The target is monooxygenase YcnE from Saezia sanguinis.

Target sequence: MTNQIIIVAALSVKPECKQEVLQFLKGLIEKSREETGNIQYNLHQSTTDANKLTFIEIWESQKAVDTHGQTPHFKAFEAFIKDKVDALSIELMQKII

Starting binder: SLEELREAFAGLSPEEREARKDAAREIYRDAFFALVLGKLSEEEEQRVLEIREAAGDVVEALS

Computed backbone of the complex, before any changes:
């Protein structure tokens, strides 16, 4: 049994916003990797859609995930990406094998 | 305040605390999606922000 939480979060960014979003996300990633309980926080680009960006995150626990959502850098990200994305998906999962 | 929430929750069983946390996490996520993808008026945005902050505070207070 593992307490670790894996997050796969995908953003479909508006093409005109992609450069500014990528620049902003550098700061978000840096701050998020500094959080207690963050194991991994990486950003990926789809090989078939350059405007689809996907975070793959690993957290030590659900509590670490809850704390992440309360940080100033996550709240700044939330405010920043308003009207800059066409779609968003988030899946929380646990490793079973 | 966070202190007031913790006092309000002090008598809850572990099962009740987990159920309340799960419900608050769901509200938090719905508010987050509305803030990011919704085409909200300024007034609507403020109300949803208040909801998101309250849900986050509930999770923290029950932690």
């Amino acid at each position: 049994m593992t307490n670790q939480i894996i997050i796969v979060a995908a953003l479909s960014v508006k093409p005109e916003c992609k450069q500014e979003v990528l620049q902003f996300l550098k700061g978000l990633i840096e701050k998020s990797r500094e959080e207690t309980g963050n194991i991994q926080y990486n950003l990926h680009q789809s090989t078939t859609d350059a405007n689809k960006l996907t975070f793959i995150e690993i957290w030590e626990s659900q509590k670490a995930v809850d704390t992440h959502g309360q940080t100033p850098h996550f709240k700044a990200f939330e405010a920043f990406i308003k009207d800059k994305v066409d779609a968003l998906s988030i899946e929380l999962m646990q490793k079973i094998i | 305040s966070l202190e007031e929430l913790r006092e309000a929750f002090a008598g809850l069983s572990p099962e009740e605390r987990e159920a309340r946390k799960d419900a608050a996490r769901e509200i938090y996520r719905d508010a987050f999606f509305a803030l990011v993808l919704g085409k909200l008026s300024e007034e609507e945005e403020q109300r949803v922000l208040e909801i998101r902050e309250a849900a986050g505070d509930v999770v923290e207070a029950l932690s």

All structures and binding effects described here are computed predictions, with no measurement behind them.

The first design mutates the binder with R25W and Y28W. Arg25 lies against the target's Gln62 and forms a salt bridge with its Asp66, while Tyr28 hydrogen-bonds to the backbone of target Gly69. Predicted affinity is much lower, so the starting binder remains the baseline. The variant cannot be placed reliably; lost polar contacts or added bulk could be responsible.

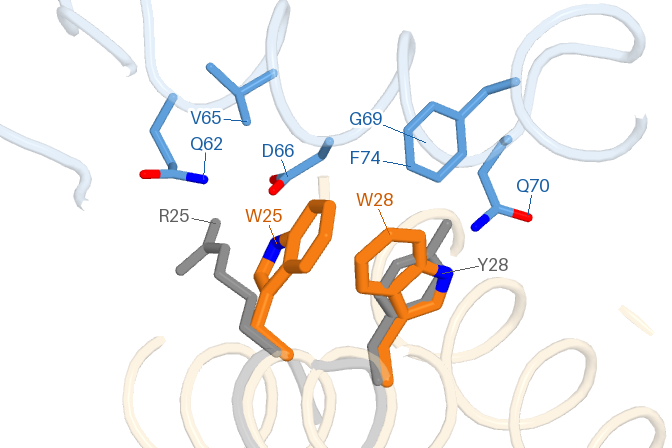
R25W and Y28W laid onto the baseline pose near target Gln62, Asp66 and Gly69, with old side chains gray, new ones orange and target residues blue. Here and below, any dashes link polar atoms that lie close in one sampled model; the text follows the consensus of the predictions, so the two can differ.

Next come E26R and L37M. Glu26 has no stable partner, and Leu37 rests on target Val85, Ala87 and Leu88. This design comes out ahead in the prediction and becomes the baseline. Arg26 also lacks a partner, while Met37 lies along the target's strand at Asp86, Ala87 and Leu88. Flexible methionine may fit that surface better, though neither mutation is tested alone.

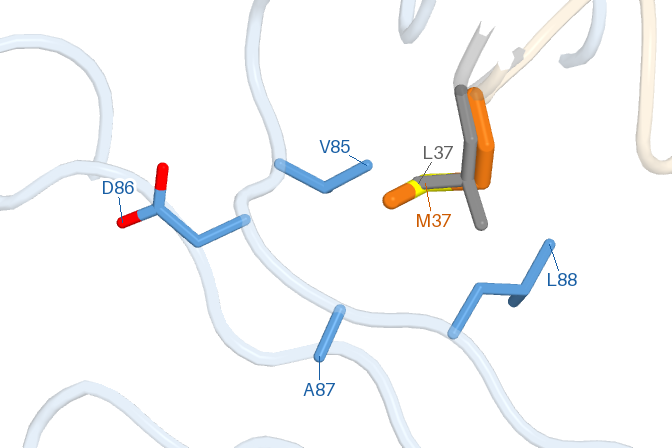
L37M beside target Val85, Asp86, Ala87 and Leu88.

L40F changes a loop residue that grazes target Lys82, and R52L replaces a helix 3 arginine salt-bridged to target Glu78. The modelled interface deteriorates sharply, and both are dropped. Phe40 makes no lasting contact and Leu52 only brushes Glu78, suggesting that this carboxylate needs a polar partner.

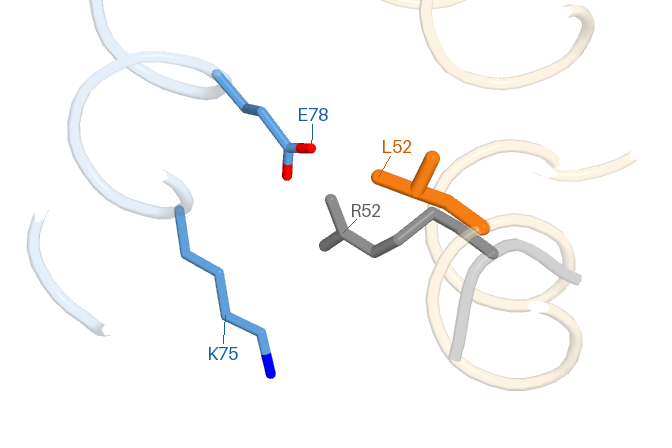
R52L with target Lys75 and Glu78.

F33I and L49K alter a ring that sits on target Leu88 and a leucine at the edge of target Glu78. The pair is predicted to weaken binding. Ile33 reaches target Leu88 and Ile90, Lys49 finds no partner, and binder Met37 loses its contact with Leu88. A smaller, branched residue at 33 may disturb the neighboring packing.

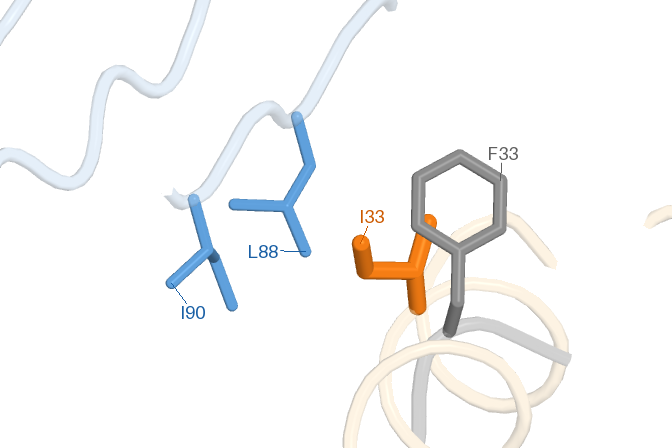
F33I with target Leu88 and Ile90.

M37S shortens the side chain covering target Asp86 to Leu88, and G56P replaces a glycine that just reaches target Gln70. This design ranks lower. Pro56 settles against Gln70, but Ser37 no longer holds the strand. Lost nonpolar packing and proline strain within helix 3 are both plausible costs.

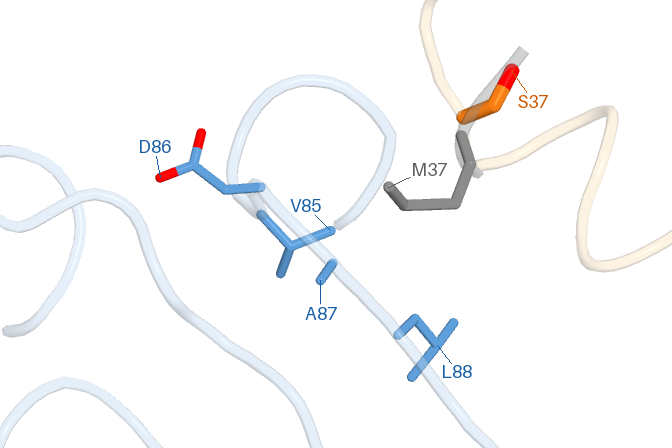
M37S beside target Val85 through Leu88.

R25N and F33H change the binder's partners for target Asp66 and Leu88, respectively. The design falls far behind in the prediction. The binder shifts: Asn25 only skims target Gln62 and Leu92, His33 stays on Leu88, and binder Phe32 loses target Phe77. Short, neutral asparagine cannot keep the salt bridge, which may help set the binder's position.

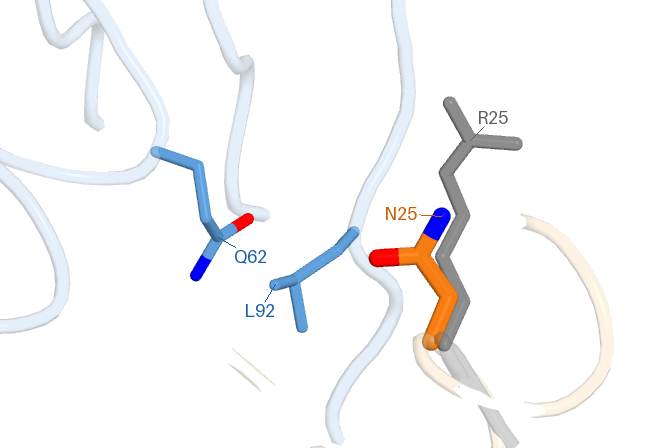
R25N near target Gln62 and Leu92, with the old binder laid onto the new pose.

E45A and R52Q replace residues salt-bridged to target Lys82 and Glu78, respectively. Predicted affinity is essentially unchanged, and the baseline stays. Ala45 loses contact and binder Glu53 loses its bridge to target Lys75, but Gln52 hydrogen-bonds to Glu78. A long, neutral hydrogen-bond donor can apparently stand in for arginine here.

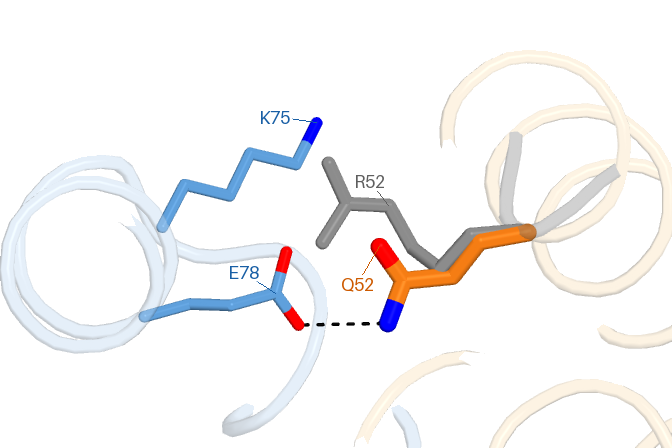
R52Q with target Lys75 and Glu78.

E53D shortens the acid paired with target Lys75, while V58T changes a residue with no regular target contact. The modelled interface improves, and both mutations join the baseline. Asp53 keeps the salt bridge, Thr58 stays off the target, and binder Arg52 now lies against Lys75 despite their like charges. The shorter acid may arrange this charged cluster more favorably, although a contribution from Thr58 cannot be excluded.

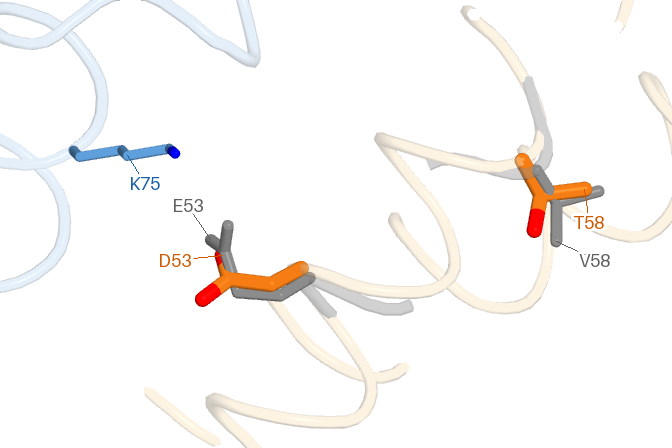
E53D and V58T with target Lys75.

R25P removes the arginine paired with target Asp66, and V36I enlarges a valine nestled against target Ile81 and Leu88. Together they are predicted to weaken binding greatly, and no dependable pose emerges. Proline both forfeits the salt bridge and tends to disrupt a helix, so it could mask any effect of isoleucine.

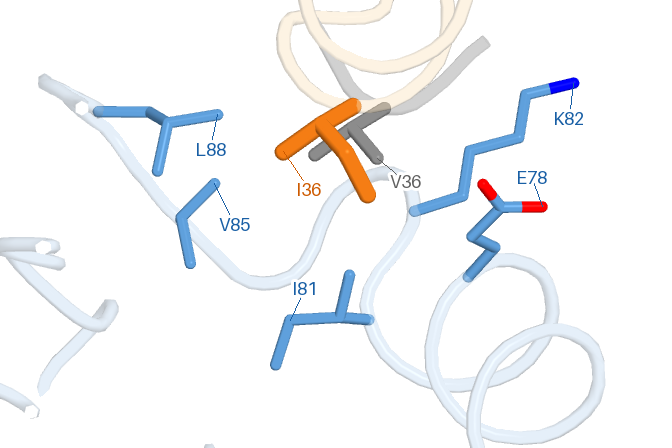
V36I among target Glu78, Ile81, Lys82, Val85 and Leu88.

R52D reverses the charge beside target Lys75 and Glu78, while E60T alters a residue without a steady partner. The design ranks far lower, and its placement is uncertain. Aspartate is short and would probably be repelled by Glu78.

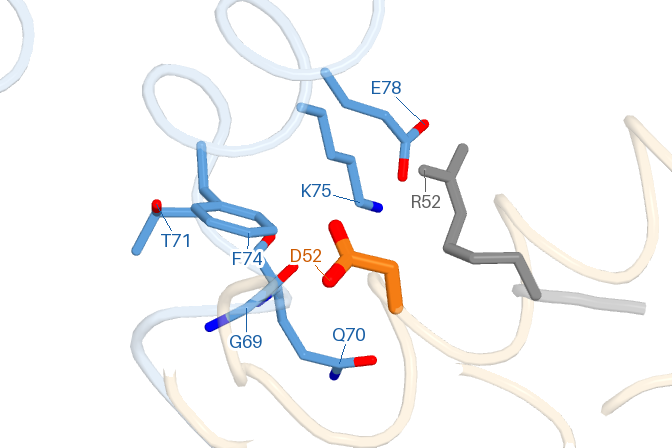
R52D laid onto the baseline pose near target Phe74, Lys75 and Glu78.

With R25Y and V36L, the affected target contacts are Gln62 and Asp66 for the arginine, and Ile81 and Leu88 for the valine. Predicted affinity drops steeply, leaving no trustworthy arrangement to inspect. Loss of the salt bridge is again a likely cause, though leucine may also fit poorly.

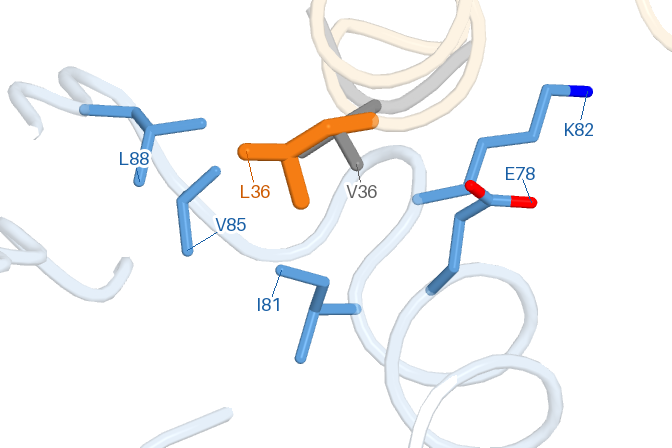
V36L laid onto the baseline pose near target Ile81 and Leu88.

R52K keeps a positive charge facing target Glu78, and G56Q adds a side chain where glycine grazes target Gln70. This pair comes out behind in the prediction. Lys52 retains the salt bridge, and Gln56 touches Gln70 and hydrogen-bonds to the backbone of target Gly69. However, binder Tyr28 and Arg29 lose their hydrogen bonds to the target backbone at Gly69 and Ile90. The new contacts may come at the expense of the overall fit.

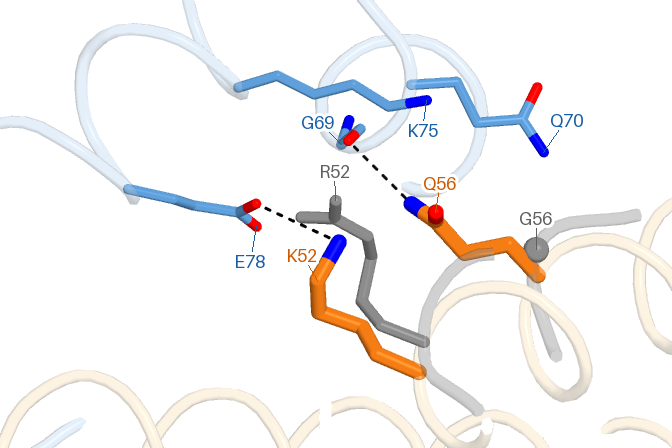
R52K and G56Q with target Gly69, Gln70, Lys75 and Glu78.

F33L replaces the ring lying on target Leu88 and Ile90, and D57P changes a helix 3 residue with no lasting target contact. The modelled interface deteriorates. Leu33 reaches only Leu88, Pro57 has no partner, and binder Val59 leaves target Asp66. Reduced hydrophobic coverage, a distorted helix or both could explain this.

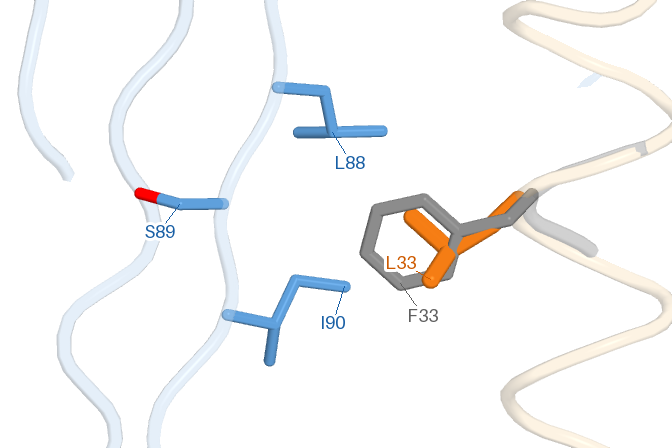
F33L beside target Leu88, Ser89 and Ile90.

In this baseline Met37 covers target Val85, Ala87 and Leu88, while Glu60 is unpartnered. Mutating them with M37E and E60Y gives a much lower predicted affinity. Neither new side chain engages the target consistently. Glutamate probably prefers water to this largely nonpolar patch, and nearby target Asp86 may repel it.

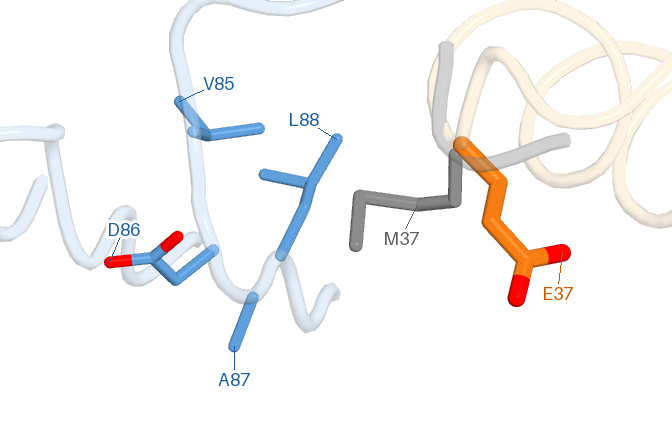
M37E beside target Val85, Asp86, Ala87 and Leu88.

R25K swaps the basic group paired with target Asp66, and G56H puts a ring where glycine skims target Gln70. The design ranks much lower, with no reliable bound structure. Lysine may not reproduce arginine's reach and hydrogen-bond geometry, or histidine may crowd the interface.

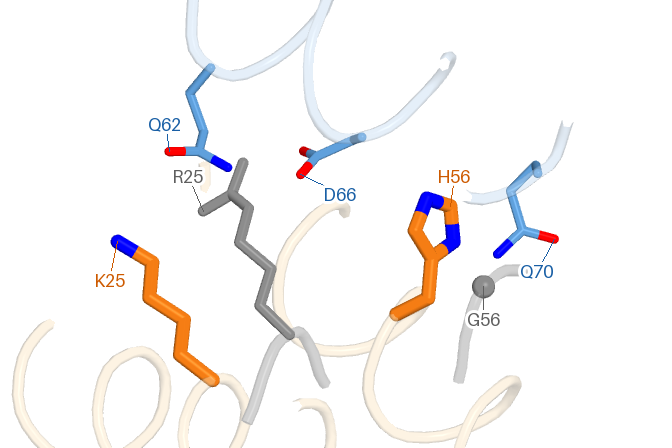
R25K and G56H with target Gln62, Asp66 and Gln70.

Y28A removes the tyrosine that touches and hydrogen-bonds to target Gly69, and E45Y replaces the acid bridged to target Lys82. The pair is predicted to strengthen binding and is carried forward. Ala28 makes no steady contact, Tyr45 rests against Lys82, and the backbone of binder Gly56 gains a hydrogen bond to target Gln70. Less bulk at 28 may let helix 3 settle closer, and the new ring may suit lysine's long carbon chain, but the two effects are not separated.

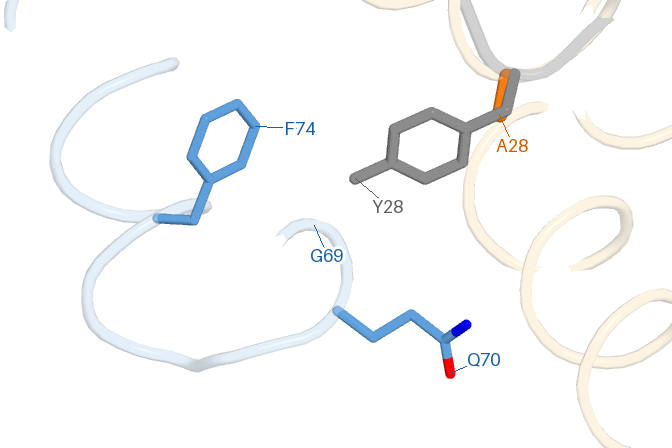
Y28A near target Gly69, Gln70 and Phe74.

L35S and R52T both change neighbors of target Glu78: Leu35 lies against it, and Arg52 forms a salt bridge with it. The design lands far behind the baseline in the prediction and cannot be positioned with confidence. Both replacements are probably too short to maintain those contacts.

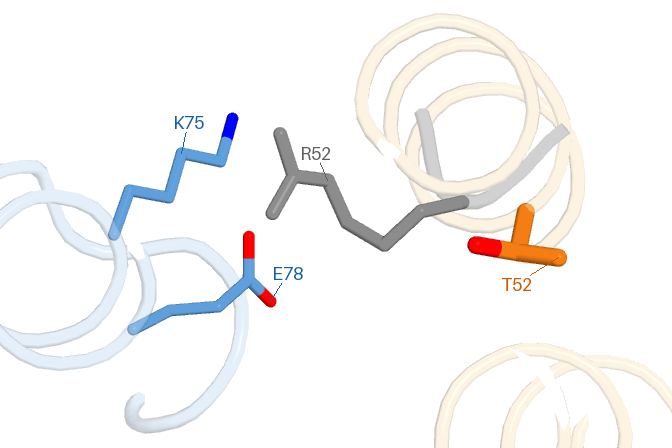
R52T laid onto the baseline pose near target Lys75 and Glu78.

The best design carries E26R, Y28A, L37M, E45Y, E53D and V58T. It ranks far higher than the starting binder, and its interface is predicted with confidence.

Final binder: SLEELREAFAGLSPEEREARKDAARRIARDAFFALVMGKLSEEEYQRVLEIRDAAGDTVEALS

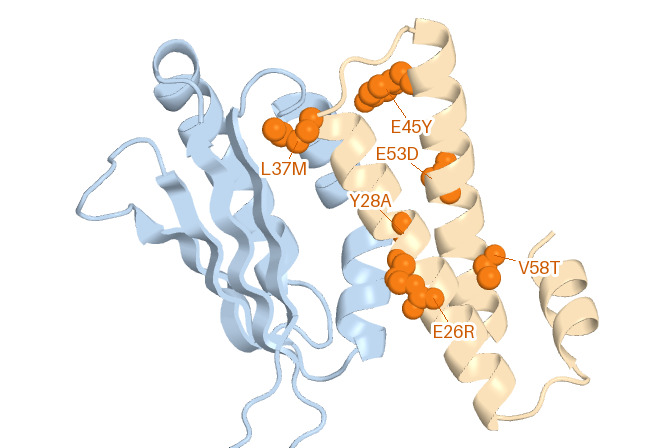
The final complex, with the target pale blue, the binder pale orange and side chains that differ from the start as orange spheres.

Against this target, the predictions favor a hydrophobic face on binder helix 2. Phe32 meets target Phe74, Phe77, Leu88 and Ile90, while binder Phe33, Val36 and Met37 gather around Leu88. Binder Arg29 hydrogen-bonds to the backbone of target Ile90, and Leu35 lies against target Glu78. Phe32 and Arg29 are never mutated, so their importance is inferred from contacts alone.

Around that face, the favored binder has arginine at 25 for target Asp66, a long hydrogen-bond donor such as arginine or glutamine at 52 for target Glu78, and aspartate at 53 for target Lys75. It also combines alanine at 28 with tyrosine at 45 against target Lys82, and keeps glycine at 56 beside target Gln70.

Designs fare worse in the predictions when they replace Arg25 or Phe33, put serine or glutamate at 37, make 52 short, acidic or nonpolar, or introduce proline into these helices. Because every mutation comes with a partner, these preferences are firmest where several designs agree, as at binder positions 25 and 52.